A phenylalanine on a loop of Protein LURP-one-related 7, from Arabidopsis thaliana, is the landmark of this binding site: the starting nanobody gathers framework, CDR2 and CDR3 side chains around it. Nearby lies a hydrophobic patch bordered by lysines and arginines.

Target sequence: MADSETPYHPDPEDLRRIPVDLFASKKLPGLSSGDLGFADSSEHLVFILRKSSSSLKSLLDSSGVPLFSISRLHNGVWELHKGDVEKRKDLVLTVKRTSKRFSKTESEVSFAGESSENLVIKGVPFQKSCTIYSQDSIVAQTSLMYKLRQIYVGRSKFRLTIFPGSIDHSLVVAMVAIFLQG

Starting nanobody: ELQLVESGGGLVQAGGSLTVSCAASGFTFDDYAMGWSRQAPGKERELVAGITSGGSTYYADTVKGRFTISRDNAKNTLYLQMNSLKPEDTAMYYCAADEYFGSEWSDFDYWGQGTQVTVSG

Predicted structure:
């Protein structure tokens, strides 16, 4: 059988056991004006959110390759589609608000296709407060860098912590971007 | 060009009410987070109220229960209804817009020129 051996690679399970922090900001090295960047702790861009047209935003990788398009329907439901901001492509998930009490919001994520593990997002969108749950487990959570007047360097908008799990980080970032706009 | 033009400011007696408005043009209003910030002489600008494109609202503790933010997407207009006004509410009130999210620190991309609200008494 053809050997697929490559140079040393870390065990994927070891990588999954460590939470990943991404930092959202409009001012990062390599980020174009008008974009919102998600960077690692060294300020290296990982994802870019860009307005593509009046009702559409794209989530891009660090090289600017479109991963998903984000759109809001008139009924308040959000859709995530694969690829560029072209007209309707493969639907990946929808996000629908299910509860709003005072400033607190709850939304449900429904994945397209047969693997239908619904997620719940809770938080306060305007304050950039967002926690994504898979049943009783936390998938990801945002942190308010300056809410409590703690000492932090520079202008940071928020931190997103993605906990070990099976959900693609680009999908987590897309869900956070959707929730914080709704 | 994106423009935000505030109106409706004026002189009002303590305990009174006032509505300020912000007319927006040059962008798809529905897609933006909007906010009202204010700045009194000698003070830092502070976010008073915010509303996301999806309708979620935020209020500063100093105005909660007295002020109401709303948006009329058909008219591209943002409103701030201010009730039970106090002399401490005296400030220049600025409309603001952000393409992605709101900000508690009045860190918006676009700003209007402001409308003065003066509360006497």
């Amino acid at each position: 059988m053809a050997d697929s051996e490559t140079p040393y690679h870390p065990d994927p399970e070891d990588l999954r056991r460590i939470p990943v922090d991404l930092f959202a900001s409009k001012k990062l090295p390599g980020l174009s004006s008008g974009d919102l960047g998600f960077a690692d702790s060294s300020e290296h861009l990982v994802f870019i959110l860009r307005k593509s047209s009046s009702s559409l935003k794209s989530l891009l990788d660090s090289s600017g390759v479109p991963l998903f398009s984000i759109s809001r329907l008139h009924n308040g439901v959000w859709e995530l589609h694969k690829g560029d901001v072209e007209k309707r492509k493969d639907l990946v998930l929808t996000v629908k608000r299910t509860s709003k009490r005072f400033s607190k919001t709850e939304s449900e994520v429904s994945f397209a296709g047969e693997s239908s593990e619904n997620l719940v997002i809770k938080g306060v969108p305007f304050q950039k407060s967002c926690t994504i749950y898979s049943q009783d487990s936390i998938v990801a959570q945002t942190s308010l860098m300056y809410k409590l007047r703690q000492i932090y360097v520079g202008r940071s908008k928020f931190r997103l912590t993605i906990f070990p799990g099976s959900i693609d980080h680009s999908l987590v970032v897309a869900m956070v971007a959707i929730f914080l706009q709704g | 060009e994106l423009q935000l033009v505030e109106s409706g400011g004026g002189l009002v007696q303590a305990g009174g009410s006032l509505t300020v408005s912000c007319a927006a043009s040059g962008f798809t209003f529905d897609d933006y987070a909007m906010g009202w910030s204010r700045q009194a002489p000698g003070k830092e600008r502070e976010l008073v109220a915010g509303i996301t494109s999806g309708g979620s609202t935020y209020y500063a503790d100093t105005v909660k229960g007295r002020f109401t933010i709303s948006r009329d997407n058909a008219k591209n207009t943002l409103y701030l209804q201010m009730n039970s006004l106090k002399p401490e509410d005296t400030a220049m009130y600025y409309c603001a817009a952000d393409e992605y999210f709101g900000s508690e620190w009045s860190d918006f991309d676009y700003w209007g020129q402001g409308t003065q609200v003066t509360v006497s008494g």

All structures here, and all verdicts on whether binding rises, falls or holds, are computed rather than measured. Replacements are always in the binder.

## Candidate 1: E104W

E104W, in CDR3, leaves the score level with the start. The glutamate forms a salt bridge with target Lys147, whereas tryptophan rests against target Gln127 and Leu144. New packing may simply offset the lost charge pair, and the starting design stays.

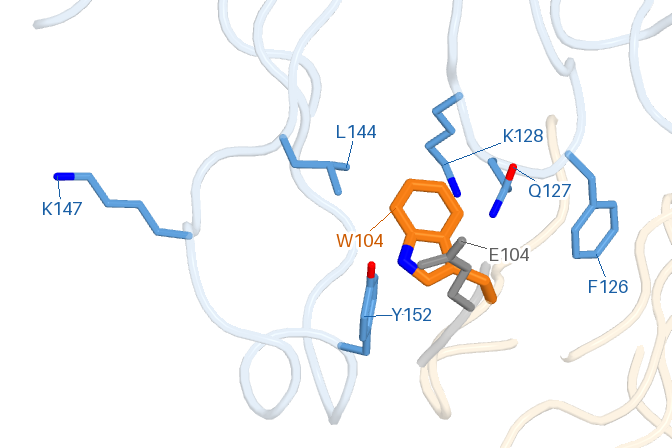
E104W near Gln127, Leu144 and Lys147, with the old side chain gray, the new one orange and target residues blue. These views use one predicted model apiece and draw its polar contacts as dashes; the description keeps to bonds found in a majority of the models.

## Candidate 2: E99T, S103E, E104Y

Together, E99T, S103E and E104Y are far inferior by the score. Originally, binder Glu99 touches target Lys51 and Lys57, Glu104 pairs with Lys147, and Ser103 only grazes the surface. The altered binder cannot be placed reliably, so its contacts offer no explanation.

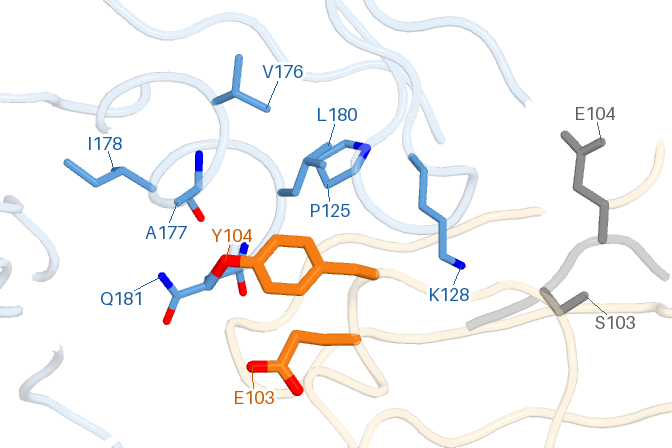
E104Y and S103E near target Pro125, Lys128 and Leu180, with the old binder overlaid on the new pose.

## Candidate 3: D107Y

The CDR3 replacement D107Y is slightly superior by the score and gives the best design so far. Aspartate skims target Lys26, Arg155 and Lys157, while tyrosine finds no lasting partner. The benefit may be indirect, since binder Glu104 gains a salt bridge to target Lys128 and contact with Leu144.

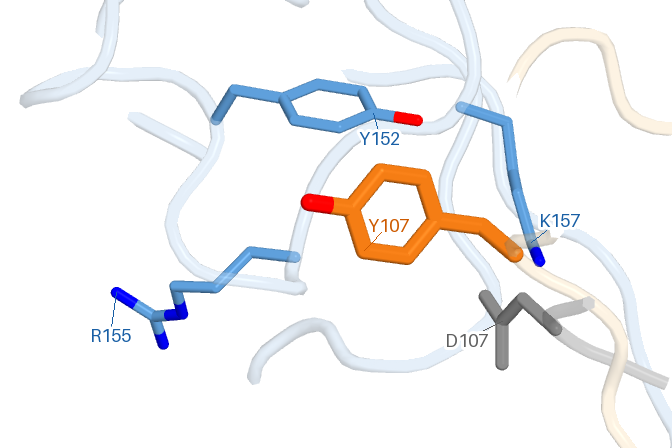
D107Y beside target Tyr152, Arg155 and Lys157.

## Candidate 4: E104W

Made alongside binder Tyr107, E104W is inferior by the score and is dropped. Tryptophan lies against target Lys128, Leu144 and Lys157 but cannot reproduce the glutamate's salt bridge to Lys128, and some CDR1 contacts disappear. Since the same replacement is neutral in the starting design, its cost seems to depend on context.

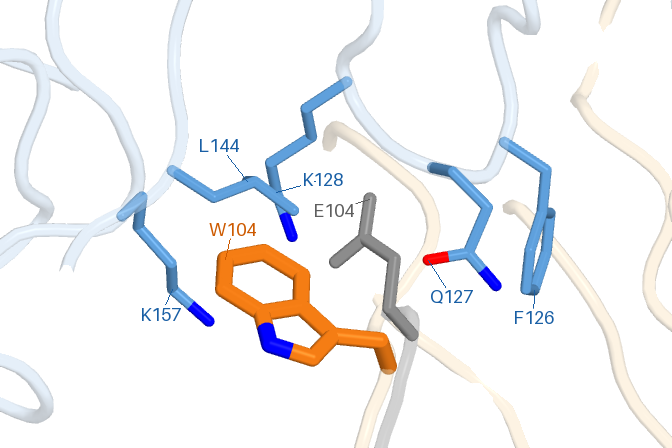
E104W among target Lys128, Leu144 and Lys157.

## Candidate 5: E99Q, E104W, Y107D

Combining E99Q, E104W and Y107D roughly ties the best design so far, which stays. The binder gives up salt bridges from Glu99 to target Lys51 and from Glu104 to Lys128. In possible compensation, Trp104 spreads over target Gln127, Lys128, Leu144 and Arg149, and Asp107 hydrogen-bonds to the backbone of target Gly154.

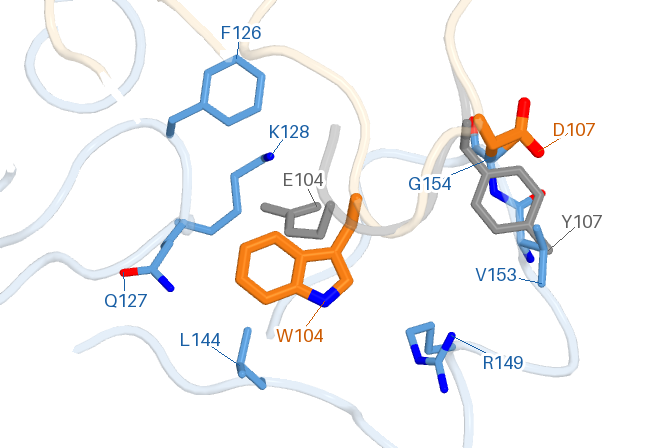
E104W and Y107D near target Gln127, Arg149 and Gly154, with the old binder overlaid on the new pose.

## Candidate 6: G54L, F101K, G102W

With G54L, F101K and G102W, the design is far inferior by the score and has no trustworthy placement. Beforehand, binder Phe101 sits among target Leu36, Phe158, Ala177 and Leu180, an unpromising setting for a lysine's charge. Both glycines make backbone hydrogen bonds, Gly54 to target Arg97 and Gln181, and Gly102 to Lys128, which bulky side chains could disturb. Any of the three might be responsible.

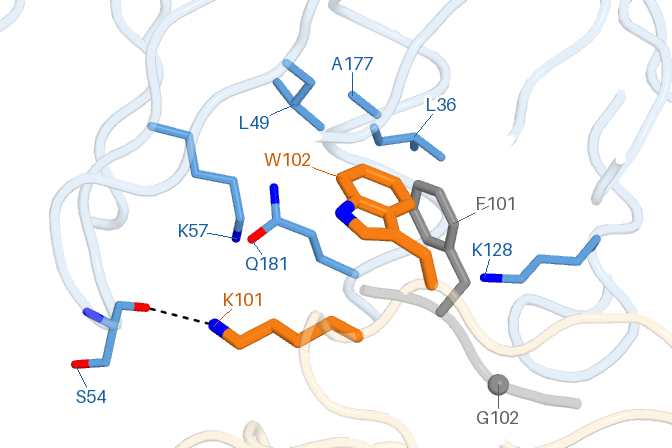
F101K and G102W with target Leu36, Lys128, Ala177 and Gln181.

## Candidate 7: S53E, E104W, Y107D

The score hardly moves with S53E, E104W and Y107D, and none is kept. In CDR2, Glu53 replaces a backbone hydrogen bond to target Arg72 with salt bridges to Lys57 and Arg72. Binder Asp107 pairs with target Arg155, while Trp104 trades the Lys128 bridge for packing. The new charge pairs may barely repay the cost of shedding water.

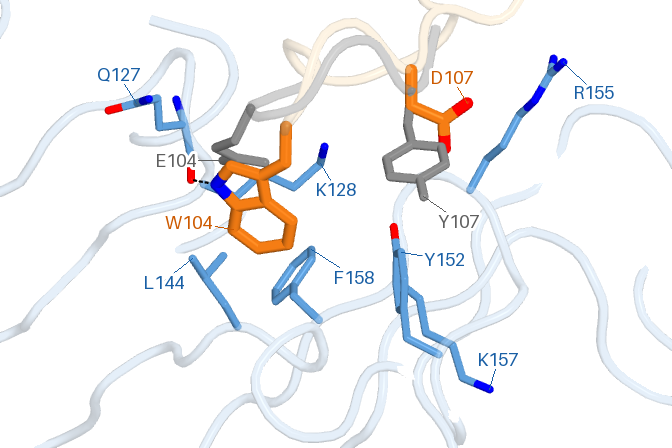
E104W and Y107D near target Gln127, Lys128 and Arg155.

## Candidate 8: Y100W

Y100W, in CDR3, is superior by the score and is carried forward. Like tyrosine, tryptophan hydrogen-bonds to the backbone of target Gly34 and touches Leu36, Leu49 and Lys57. It leaves target Asp35 but reaches Lys26, Arg50, Lys51 and Gln181. The larger ring probably helps by covering more surface, including the hydrocarbon stems of basic residues, while retaining a hydrogen-bond donor.

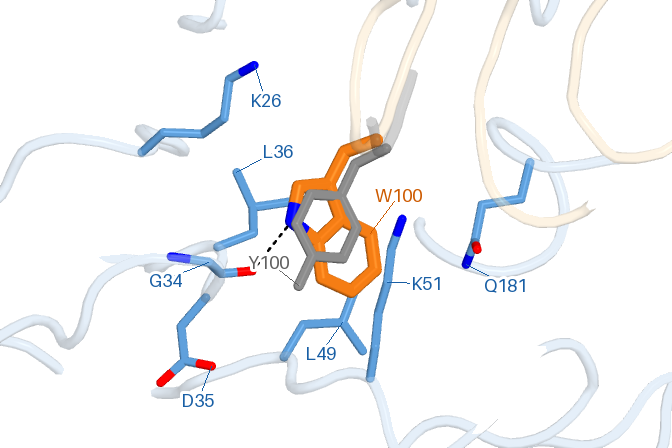
Y100W among target Gly34, Leu36, Leu49 and Lys51.

## Candidate 9: S56H, W100Q, F101Q

The set S56H, W100Q and F101Q proves far inferior by the score, and no dependable binding geometry emerges. Glutamines replace both rings that cover the patch around target Leu36, plausibly removing a hydrophobic anchor. However, binder Ser56, which touches target Pro125 and hydrogen-bonds to the Gly182 backbone, also changes, so the causes cannot be separated.

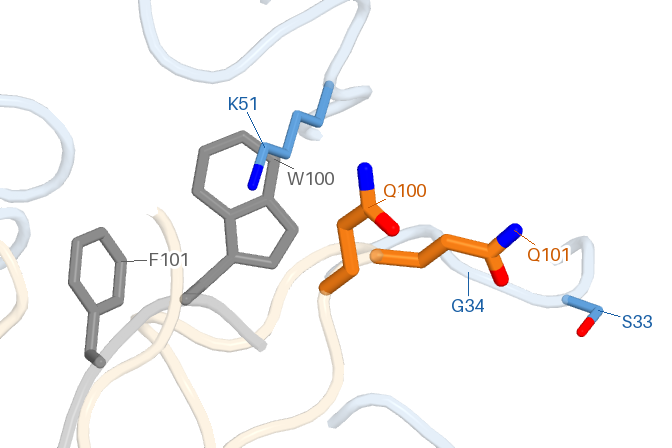
W100Q and F101Q near target Ser33, Gly34 and Lys51, with the old binder overlaid on the new pose.

## Candidate 10: S106G

By the score, S106G is superior, and it joins the best design so far. Neither residue at this CDR3 position steadily touches the target, and binder Gly102 even loses its hydrogen bond to target Lys128. The contacts do not explain the gain, although glycine might ease a turn in the loop.

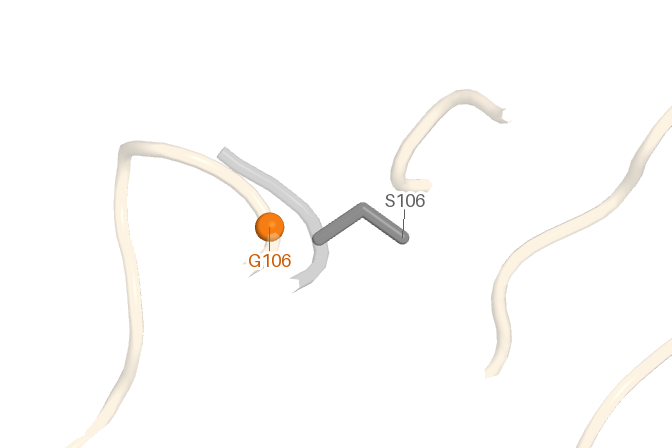
S106G, with no target residue close enough to draw.

## Candidate 11: S53E, E104W

Pairing S53E with E104W makes no appreciable difference to the score, so neither is adopted. Binder Glu53 again bridges target Lys57 and Arg72. Trp104 keeps the glutamate's neighbours, target Gln127 and Leu144, adding hydrogen bonds to the former and contact with Arg149. A busier interface need not improve predicted binding.

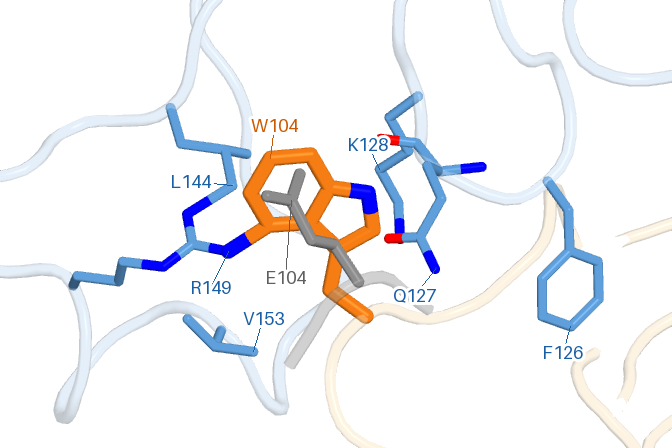
E104W beside target Gln127, Leu144 and Arg149.

## Candidate 12: S53E, F101L

S53E with F101L is far inferior by the score. Binder Glu53 gains salt bridges to target Lys51, Lys57 and Arg72. Leu101 touches target Phe126 and Leu180 but loses the phenylalanine's hold on Leu36, Phe158, Ala177 and Gln181. Because S53E is tolerated in other combinations, the missing ring is the likelier cause, though F101L is not tested alone.

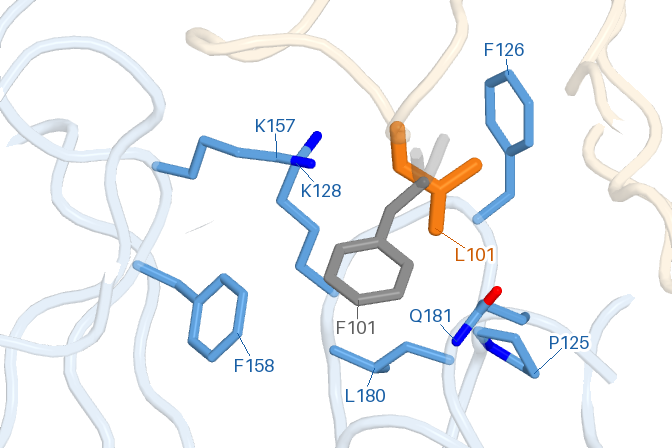
F101L among target Phe126, Phe158, Leu180 and Gln181.

## Candidate 13: E99Q, S103E

E99Q and S103E score on a par with the best design so far and are left behind. Both positions keep their backbone hydrogen bonds, to target Lys51 and Phe126 respectively, which may explain the tolerance. Binder Gln99 adds a hydrogen bond to target Gly34, and Glu103 a salt bridge to Lys128, without evident benefit.

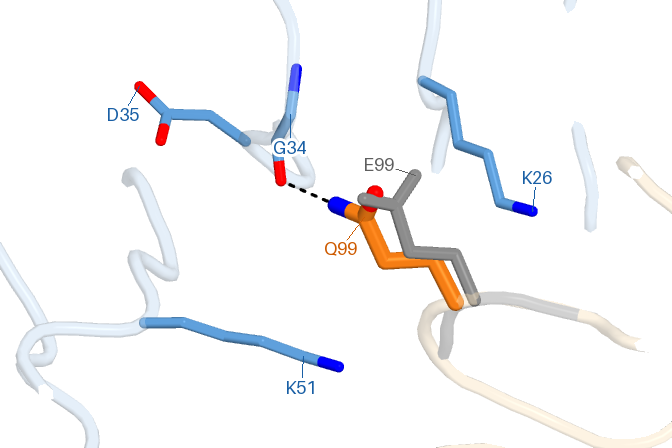
E99Q near target Lys26, Gly34, Asp35 and Lys51.

## Candidate 14: Y107D

The reversal Y107D leaves the score essentially unchanged, and tyrosine stays. Tyrosine by now leans on target Val153, whereas aspartate lies against Arg155. The slight earlier advantage of tyrosine thus appears to depend on the rest of the loop.

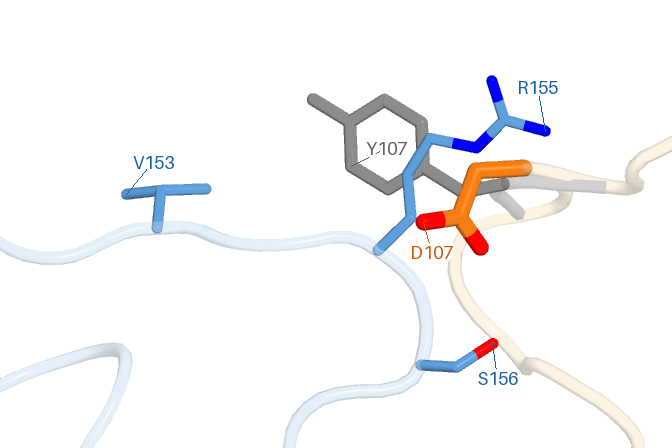
Y107D beside target Val153, Arg155 and Ser156.

## What the target asks of a binder

The best design overall is candidate 10, carrying Y100W, S106G and D107Y. It is far superior to the start by the score, and its interface is predicted with confidence.

Final nanobody: ELQLVESGGGLVQAGGSLTVSCAASGFTFDDYAMGWSRQAPGKERELVAGITSGGSTYYADTVKGRFTISRDNAKNTLYLQMNSLKPEDTAMYYCAADEWFGSEWGYFDYWGQGTQVTVSG

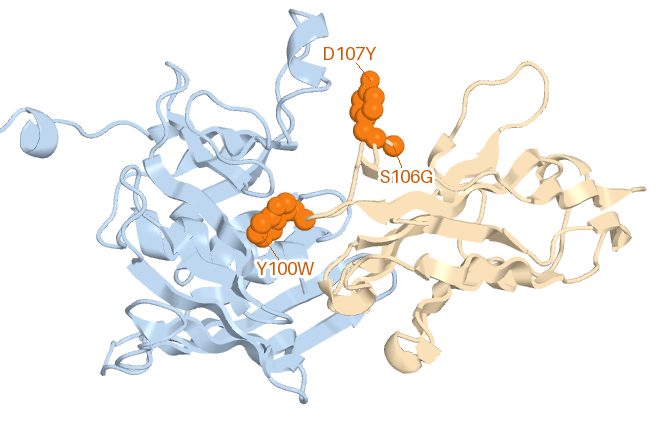
The final complex, with the target pale blue, the binder pale orange and the side chains that differ from the start as orange spheres.

The predictions favor adjacent aromatic residues in CDR3: tryptophan at 100, spanning target Leu36, Leu49 and nearby lysines, and phenylalanine at 101, against Phe158, Ala177 and Leu180. They also favor glycine at 106, with at most a slight preference for tyrosine at 107.

The modelled interface further rests on binder Leu47, Thr52, Tyr58 and Phe108 around target Phe126, on small CDR2 residues hydrogen-bonding to target Gln181 and Gly182, and on binder Asp98 and Asp109 pairing with target Lys26, though none of these is varied alone. Combinations that add salt bridges at 53 or 103 bring no predicted gain, nor does tryptophan at 104. Above all, the predictions argue against making position 101 smaller, polar or charged: every combination that removes its ring is far inferior.